# Design review: a minibinder against a pyruvate/ketoisovalerate oxidoreductase domain

This site posed a problem of mixed chemistry: aliphatic and aromatic side chains lay among charged groups and polar backbone, spread over helices, a strand and loops. A binder must pay for any water it strips from such a surface. The target was a pyruvate/ketoisovalerate oxidoreductase catalytic domain-containing protein from Bacillota, and the binder was 69 residues long.

Target sequence: MKYKWQLILSGVGGQGLIACGGLIAEAAILYESKYATLSSSYGVETRGTFTKSDVIISNKEIYYPEVMKEDIVLSLAQVAYDRYVSKVDSDACLVYDNSLIAEPKESKAKQYGFPFTDLARELGNTTVANVIALGTIIKLTGILTEESLLNAIEDAYKEKPKVMELNIKAFKKGVEIAQ

Starting binder: GPIKKDVVVQPKDKPPDDEEFEKLVKSIKSGKLKHKRAGKGYYIEVRTEEQLDEVVKIFQQNGYFVLVV

Here is the predicted structure of the unmutated complex.
């Protein structure tokens, strides 16, 4: 039975990758009684430069907080996609924003393209593309429950009800399109 | 000024230890902080930037993963 999941949430600065990693970590720790870590590279970088969050979720204590072998890679930008598409192994899953990355490249990993940015625009704000992607990842993997992620989203936006409502809608859209 | 942030903490490489957590959270000098155990972590309410800085510092220094929500 798989006890540890190692996720890379990648893109560029301004795409909320650290925030999404936080939602995953909180859901795991508080709502599923698991261990989790979140670390980021290039954390306070200017917009348009490569950014990633490393998220580890485990039923056991985590001794090495950096991703060693990717189970899931999310790529929300071309620079992120190009970095991971040829590096990930055959047992990895690469999820990418096909509204921004029009032509996939060869990869050992199974690839899933979804129009996250276009869907976010339809919902009214492209900034929620990351949360749509989160919903899709959770549905594809079953790593955490939808309820746990919804609880984490509610915590994050409890002071901003309209932003909360949009992010809940975005998460549910992500779950829906993964079916 | 006042802020409304919450902090989630979890020991990095050992299970939660409520006695250790209580010692650490009660060592915060910038105020008494509401907190609770949930799952395998702890949730701490912070209401000033000074409280936030102190919580992050103390828990990181004592081997906790610290997440600001």
């Amino acid at each position: 039975m798989k006890y540890k999941w190692q996720l890379i949430l990648s893109g560029v600065g301004g795409q909320g990758l650290i925030a999404c990693g936080g939602l995953i970590a909180e859901a795991a720790i508080l709502y599923e009684s698991k261990y989790a870590t979140l670390s980021s590279s290039y954390g306070v970088e200017t917009r348009g430069t490569f950014t990633k969050s490393d998220v580890i979720i485990s039923n056991k204590e985590i001794y090495y907080p950096e991703v060693m072998k990717e189970d899931i890679v999310l790529s929300l930008a071309q620079v992120a996609y190009d970095r991971y598409v040829s590096k990930v192994d055959s047992d990895a899953c690469l999820v990418y924003d096909n509204s921004l990355i029009a032509e996939p490249k060869e990869s050992k990993a199974k690839q899933y393209g979804f129009p996250f940015t276009d869907l976010a625009r339809e919902l009214g704000n492209t900034t929620v593309a990351n949360v749509i992607a989160l919903g899709t990842i959770i549905k594809l993997t079953g790593i955490l429950t939808e309820e746990s992620l919804l609880n984490a989203i509610e915590d994050a936006y409890k002071e901003k009800p309209k932003v909360m409502e949009l992010n809940i809608k975005a998460f549910k859209k992500g779950v829906e399109i993964a079916q | 000024g006042p802020i409304k942030k919450d902090v989630v903490v979890q020991p990095k490489d050992k299970p939660p230890d409520d006695e250790e957590f209580e010692k650490l959270v009660k060592s915060i000098k910038s105020g008494k902080l509401k907190h609770k155990r949930a799952g395998k972590g702890y949730y701490i309410e912070v209401r000033t930037e000074e409280q936030l800085d102190e919580v992050v510092k103390i828990f990181q220094q004592n081997g906790y993963f610290v997440l600001v929500v």

All structures and binding effects described here were inferred by computation, not observed. Each trial applied its replacements to the incumbent, the best design up to that point, and was judged against it.

## 1. D13E+F65I

Binder D13, in a loop, rested against target Y63, while F65, on the binder's fourth strand, covered target I29, T37 and L38. D13E+F65I appeared detrimental to predicted binding. The variant could not be placed reliably on the target. Isoleucine may have lacked the ring's reach, but the effects of the two replacements could not be separated.

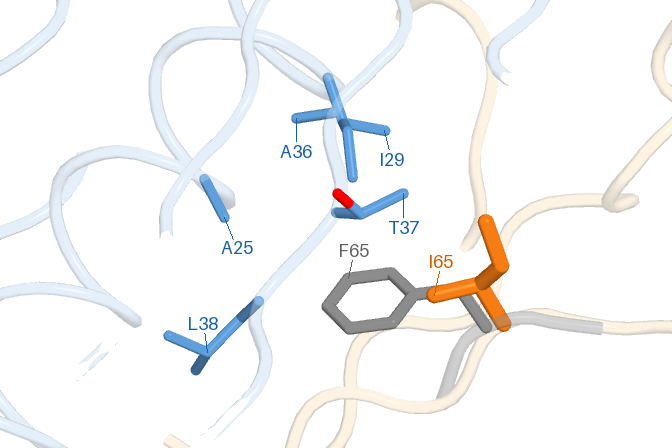
F65I near target I29, T37 and L38, with the old side chain gray, the new one orange and target residues blue. The close-ups each come from a single predicted structure, whose polar contacts are dashed; the text counts only contacts that most of the models share.

## 2. K12M+F65K

Binder loop residue K12 only grazed target I62, whereas F65 lay across target I29, T37 and L38. In mutant K12M+F65K, modelled binding was diminished. No dependable complex emerged. A lysine charge on a largely nonpolar patch was a plausible cause, although the methionine may have contributed.

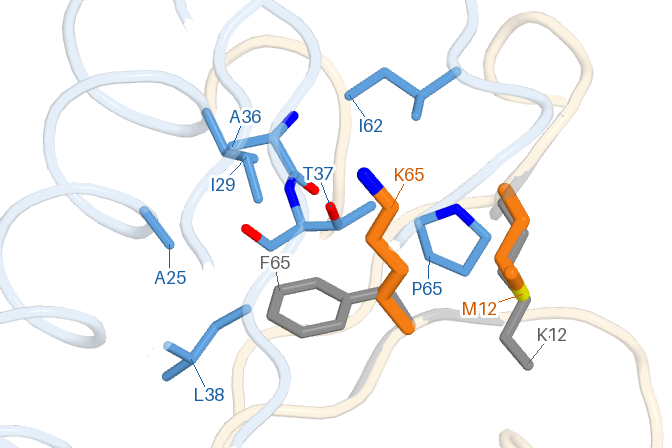
K12M+F65K laid onto the earlier design's pose, with target I29, T37, L38 and I62.

## 3. Y42M+V69F

Y42, on the binder's third strand, brushed target L30, and the terminal V69 made marginal contact with target E26 and A156. When Y42M+V69F was applied, the hold on the target was expected to weaken. The binding geometry was uncertain, and the sparse original contacts did not explain the loss.

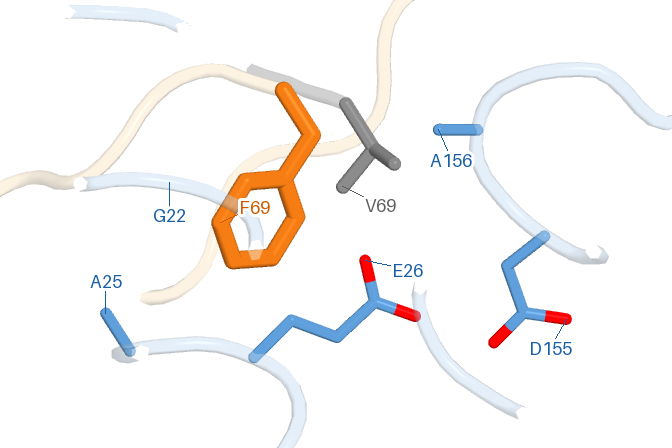
V69F beside target E26, D155 and A156.

## 4. K12V

The starting design was still the incumbent, its K12 scarcely reaching target I62. K12V was flagged for a large rise in predicted affinity and became the incumbent. V12 settled against target T37, and its backbone formed a hydrogen bond with that of target I62. Exchanging a long, charged side chain for a compact one probably let the loop approach closely enough to pair.

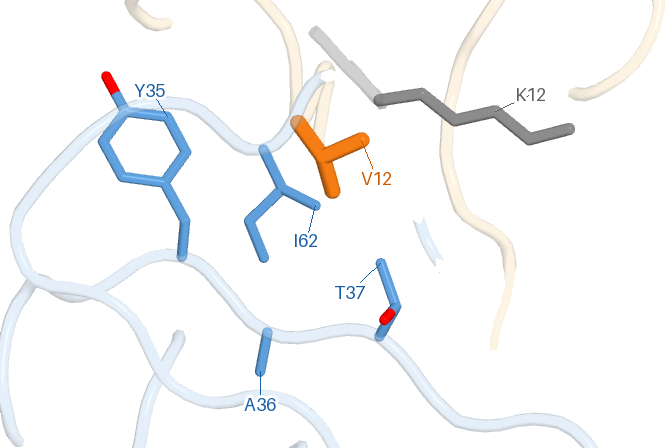
K12V with target Y35, A36, T37 and I62.

## 5. L67R

L67, on the binder's fourth strand, sat against a target helix at G22 and E26. The computed affinity conferred by L67R trailed far behind that of the incumbent. No trustworthy pose was found. Glycine leaves a hollow on a helix that leucine can fill, and arginine probably fitted it poorly, even with a glutamate nearby.

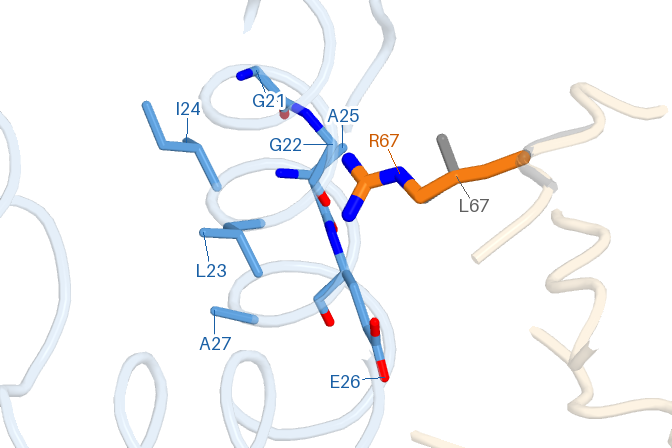
L67R laid onto the earlier design's pose, with target G22, A25 and E26.

## 6. K40Y+F65P

Binder loop residue K40 hydrogen-bonded to the backbone of target I29 and S33 and lay along S33, K34 and Y35. Binder F65 covered target A25, I29, T37 and L38. K40Y+F65P appeared severely detrimental to predicted binding. Its new contacts could not be assigned reliably. Proline removed the ring and may have distorted the strand, but the tyrosine's share of the loss was unknown.

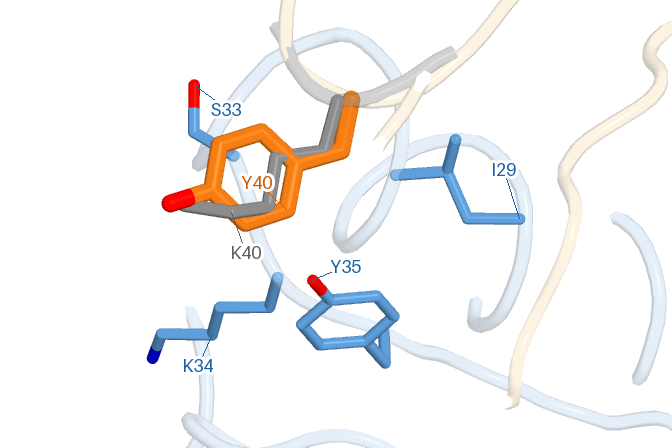
K40Y among target I29, S33, K34 and Y35.

## 7. V12A+K14R

Binder V12 touched target T37 and paired with the backbone of I62, while K14, in the same binder loop, skimmed target Y35 and E61. Mutant V12A+K14R showed enhanced binding in the model, and both replacements were carried forward. A12 kept the backbone bond but lost the T37 contact, R14 stayed peripheral, and binder V69 no longer leaned on target E26. These contacts did not explain the gain, and neither replacement could be credited alone.

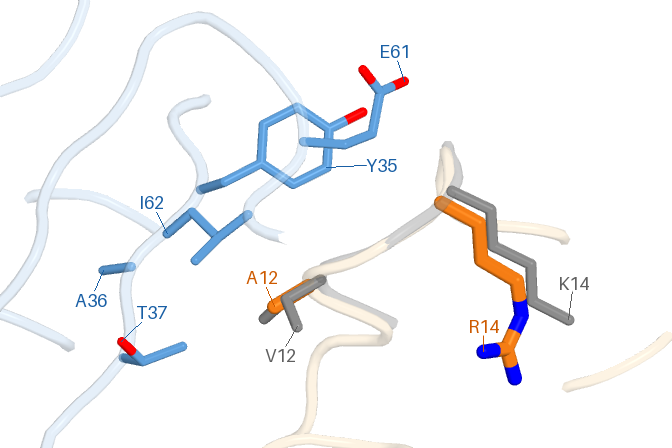
V12A+K14R with target Y35, T37, E61 and I62.

## 8. K40Q

Binder K40 shared a backbone hydrogen bond with target I29 and stretched over S33, K34 and Y35. With K40Q applied, the association was predicted to weaken sharply. Yet Q40 kept those contacts and added a hydrogen bond to target Y35. Elsewhere, binder V8 lost its packing against target I29, and binder A38 against target L30. That nonpolar contact may have been worth more than the added bond.

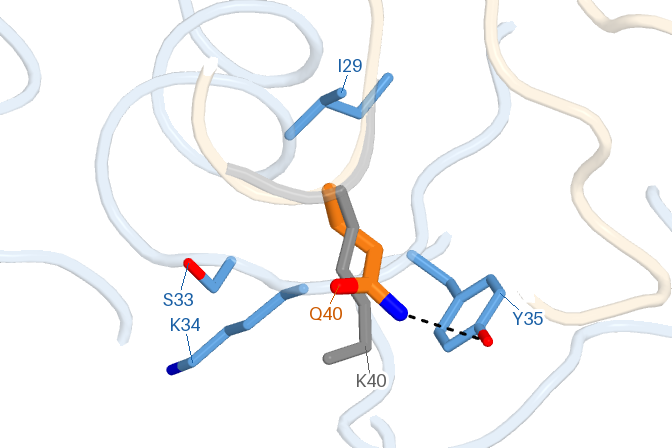
K40Q with target I29, S33, K34 and Y35.

## 9. G39M

Binder loop residue G39 lay just within reach of target I29, L30 and S33. G39M was flagged for a steep fall in predicted affinity. The variant had no well-defined placement. Glycine permits tight approaches and unusual backbone angles, and methionine may have denied the loop either.

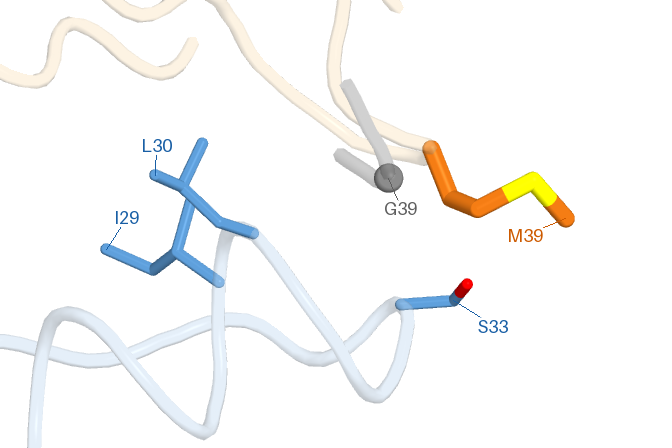
G39M near target I29, L30 and S33.

## 10. Y43K

Y43, on the binder's third strand, rested on target L30 and hydrogen-bonded to target K158. The predicted affinity conferred by Y43K exceeded that of the incumbent, so it was retained alongside A12 and R14. K43 traded the tyrosine's contacts for a salt bridge with target D155, and binder V8 lost its packing against target I29. The charge pairing apparently outweighed these losses.

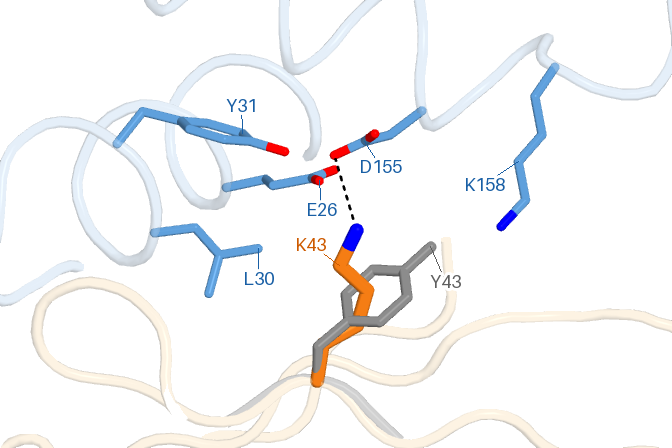
Y43K with target L30, D155 and K158.

## 11. V69Q

In this incumbent, binder V69 nestled against target D155 and A156. V69Q appeared harmful to computed binding. Q69 instead contacted target E26 and hydrogen-bonded to it. A bond at a chain end competes with water, and this one probably did not repay the loss of valine's packing.

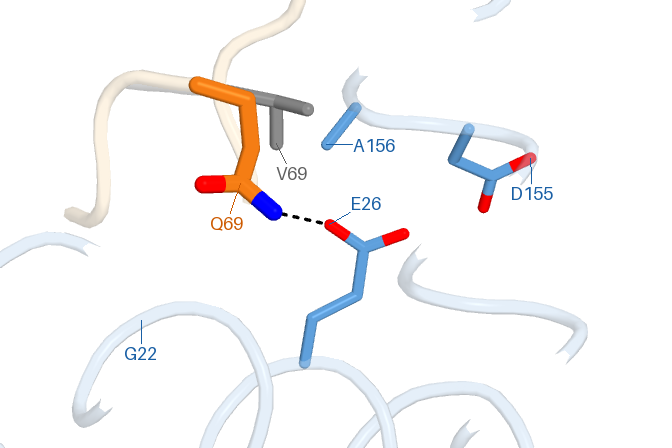
V69Q with target E26, D155 and A156.

## 12. P15A

Binder loop residue P15 leaned on target E61. For mutant P15A, predicted binding was reduced. A15 made only glancing contact with target Y35 and E61. Proline probably supplied both packing surface and stiffness to the loop that paired with target I62.

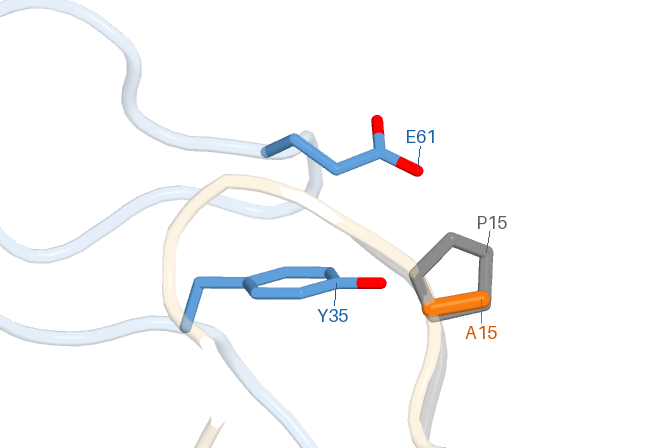
P15A beside target Y35 and E61.

## 13. L67G

Binder L67 still lay against target G22 and E26. When L67G was applied, binding was expected to weaken greatly. No reliable arrangement of the complex remained. Since both arginine and glycine fared badly here, the position seemed to need nonpolar bulk, although glycine may also have loosened the strand.

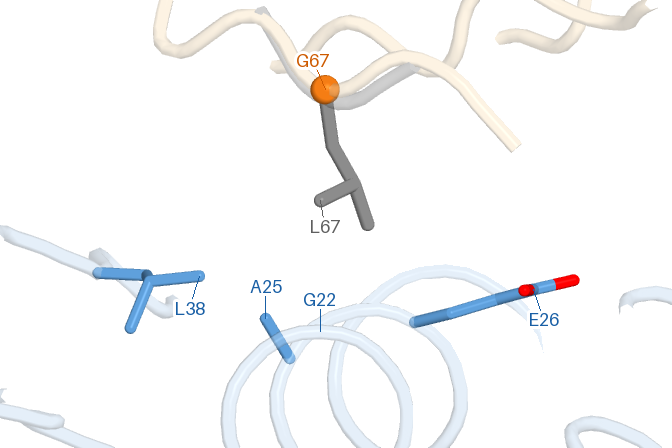
L67G laid onto the earlier design's pose, with target G22, A25, E26 and L38.

## 14. A12K

Binder A12 was paired backbone to backbone with target I62. A12K, which restored the starting residue, was flagged for lower predicted affinity. The hydrogen bond disappeared, leaving K12 hardly in contact with I62. This supported the inference from trial 4 that a compact side chain let the backbones meet.

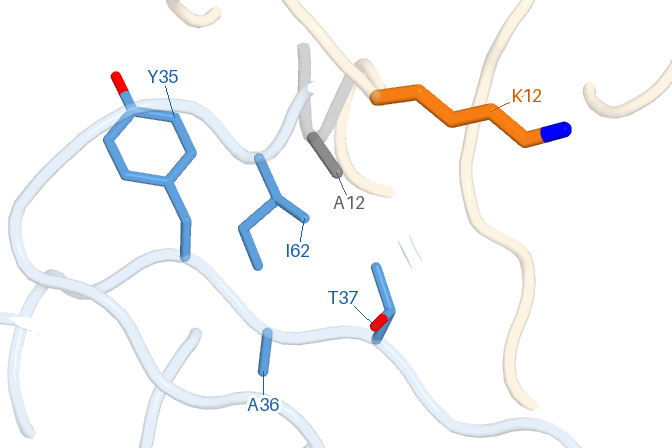
A12K with target Y35, A36, T37 and I62.

## 15. Q10R+G39P

Q10, on the binder's first strand, lay against target I29 and Y35 and hydrogen-bonded to the backbone of K34 and A36. Binder G39 now shared a backbone hydrogen bond with target L30. The modelled affinity of Q10R+G39P fell far short of the incumbent's.

The binder shifted. R10 bonded to the backbone of target I29 and K34 and touched I29 and S33, while P39 met target Y31. Binder V8 gained contact with target I29, binder K36 with target D155, and binder K34 formed a salt bridge with target E159. However, the bridges from binder K4 to target E159 and binder D6 to target K158 broke. Either proline's constrained backbone or arginine's length could have forced the move.

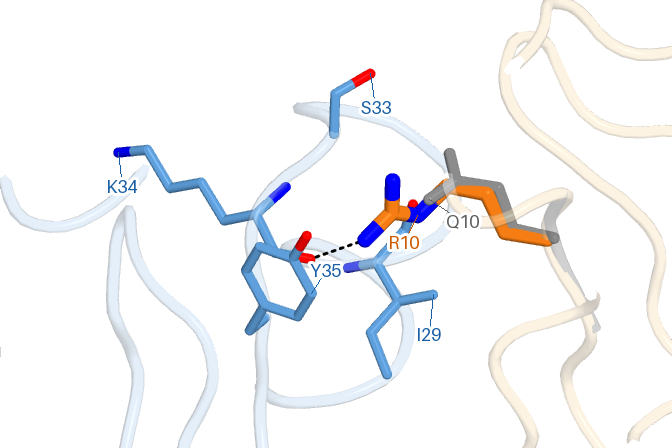
Q10R, with the old binder laid onto the new pose, near target I29, S33, K34 and Y35.

## 16. A38W+L67K

A38, on the binder's second strand, touched target L30, and binder L67 covered target G22 and E26. A38W+L67K appeared highly detrimental to predicted binding. The variant could not be positioned with confidence. The loss was consistent with the other replacements of L67, though tryptophan may also have crowded target L30.

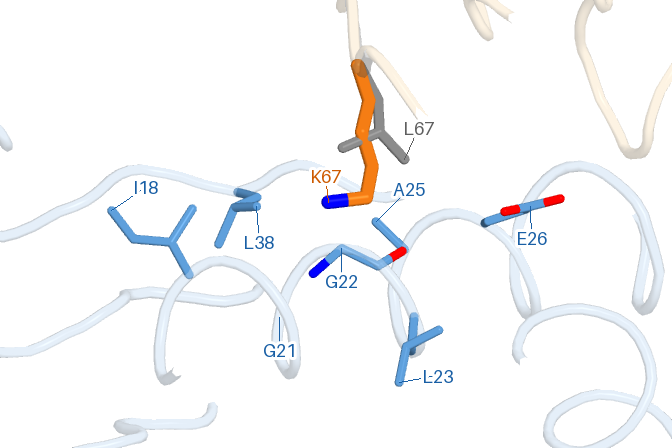
L67K laid onto the earlier design's pose, with target G22, A25, E26 and L38.

## The resulting design and what the target wants

The best design carried K12A+K14R+Y43K relative to the start. Its predicted binding was far better, and its interface was modelled with confidence.

Final binder: GPIKKDVVVQPADRPPDDEEFEKLVKSIKSGKLKHKRAGKGYKIEVRTEEQLDEVVKIFQQNGYFVLVV

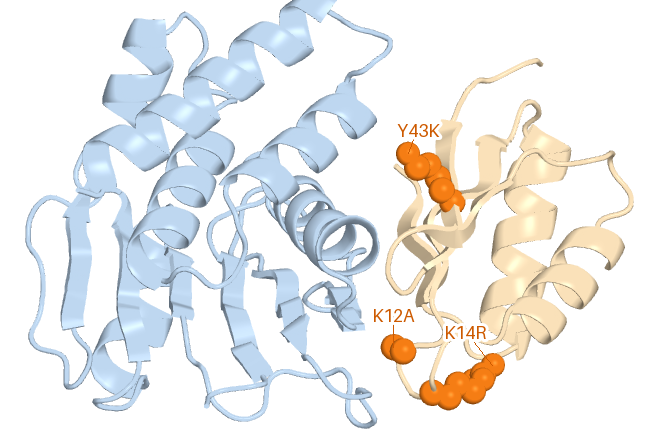
The final complex, with the target pale blue, the binder pale orange and side chains that differ from the start as orange spheres.

The predictions favored a nonpolar center: an aromatic binder F65 over target A25, I29, T37 and L38, an aliphatic L67 against target G22 and E26, and the small binder residues V8 and A38 on target L30. The evidence was firmest for L67, because F65 and A38 changed only alongside other residues and V8 was never varied.

Around that center, they favored hydrogen bonds to the target's backbone, made by binder Q10, G39, K40 and a compact residue at position 12. Binder P15 and V69 added packing at the edges. Charge pairing completed the interface, with binder K4, D6 and K43 meeting target E159, K158 and D155, respectively.

They disfavored charge or lost bulk at binder position 67, lysine at 12, methionine at 39 and alanine at 15. They also disfavored glutamine at 40 or 69, where a new hydrogen bond came with the loss of existing packing.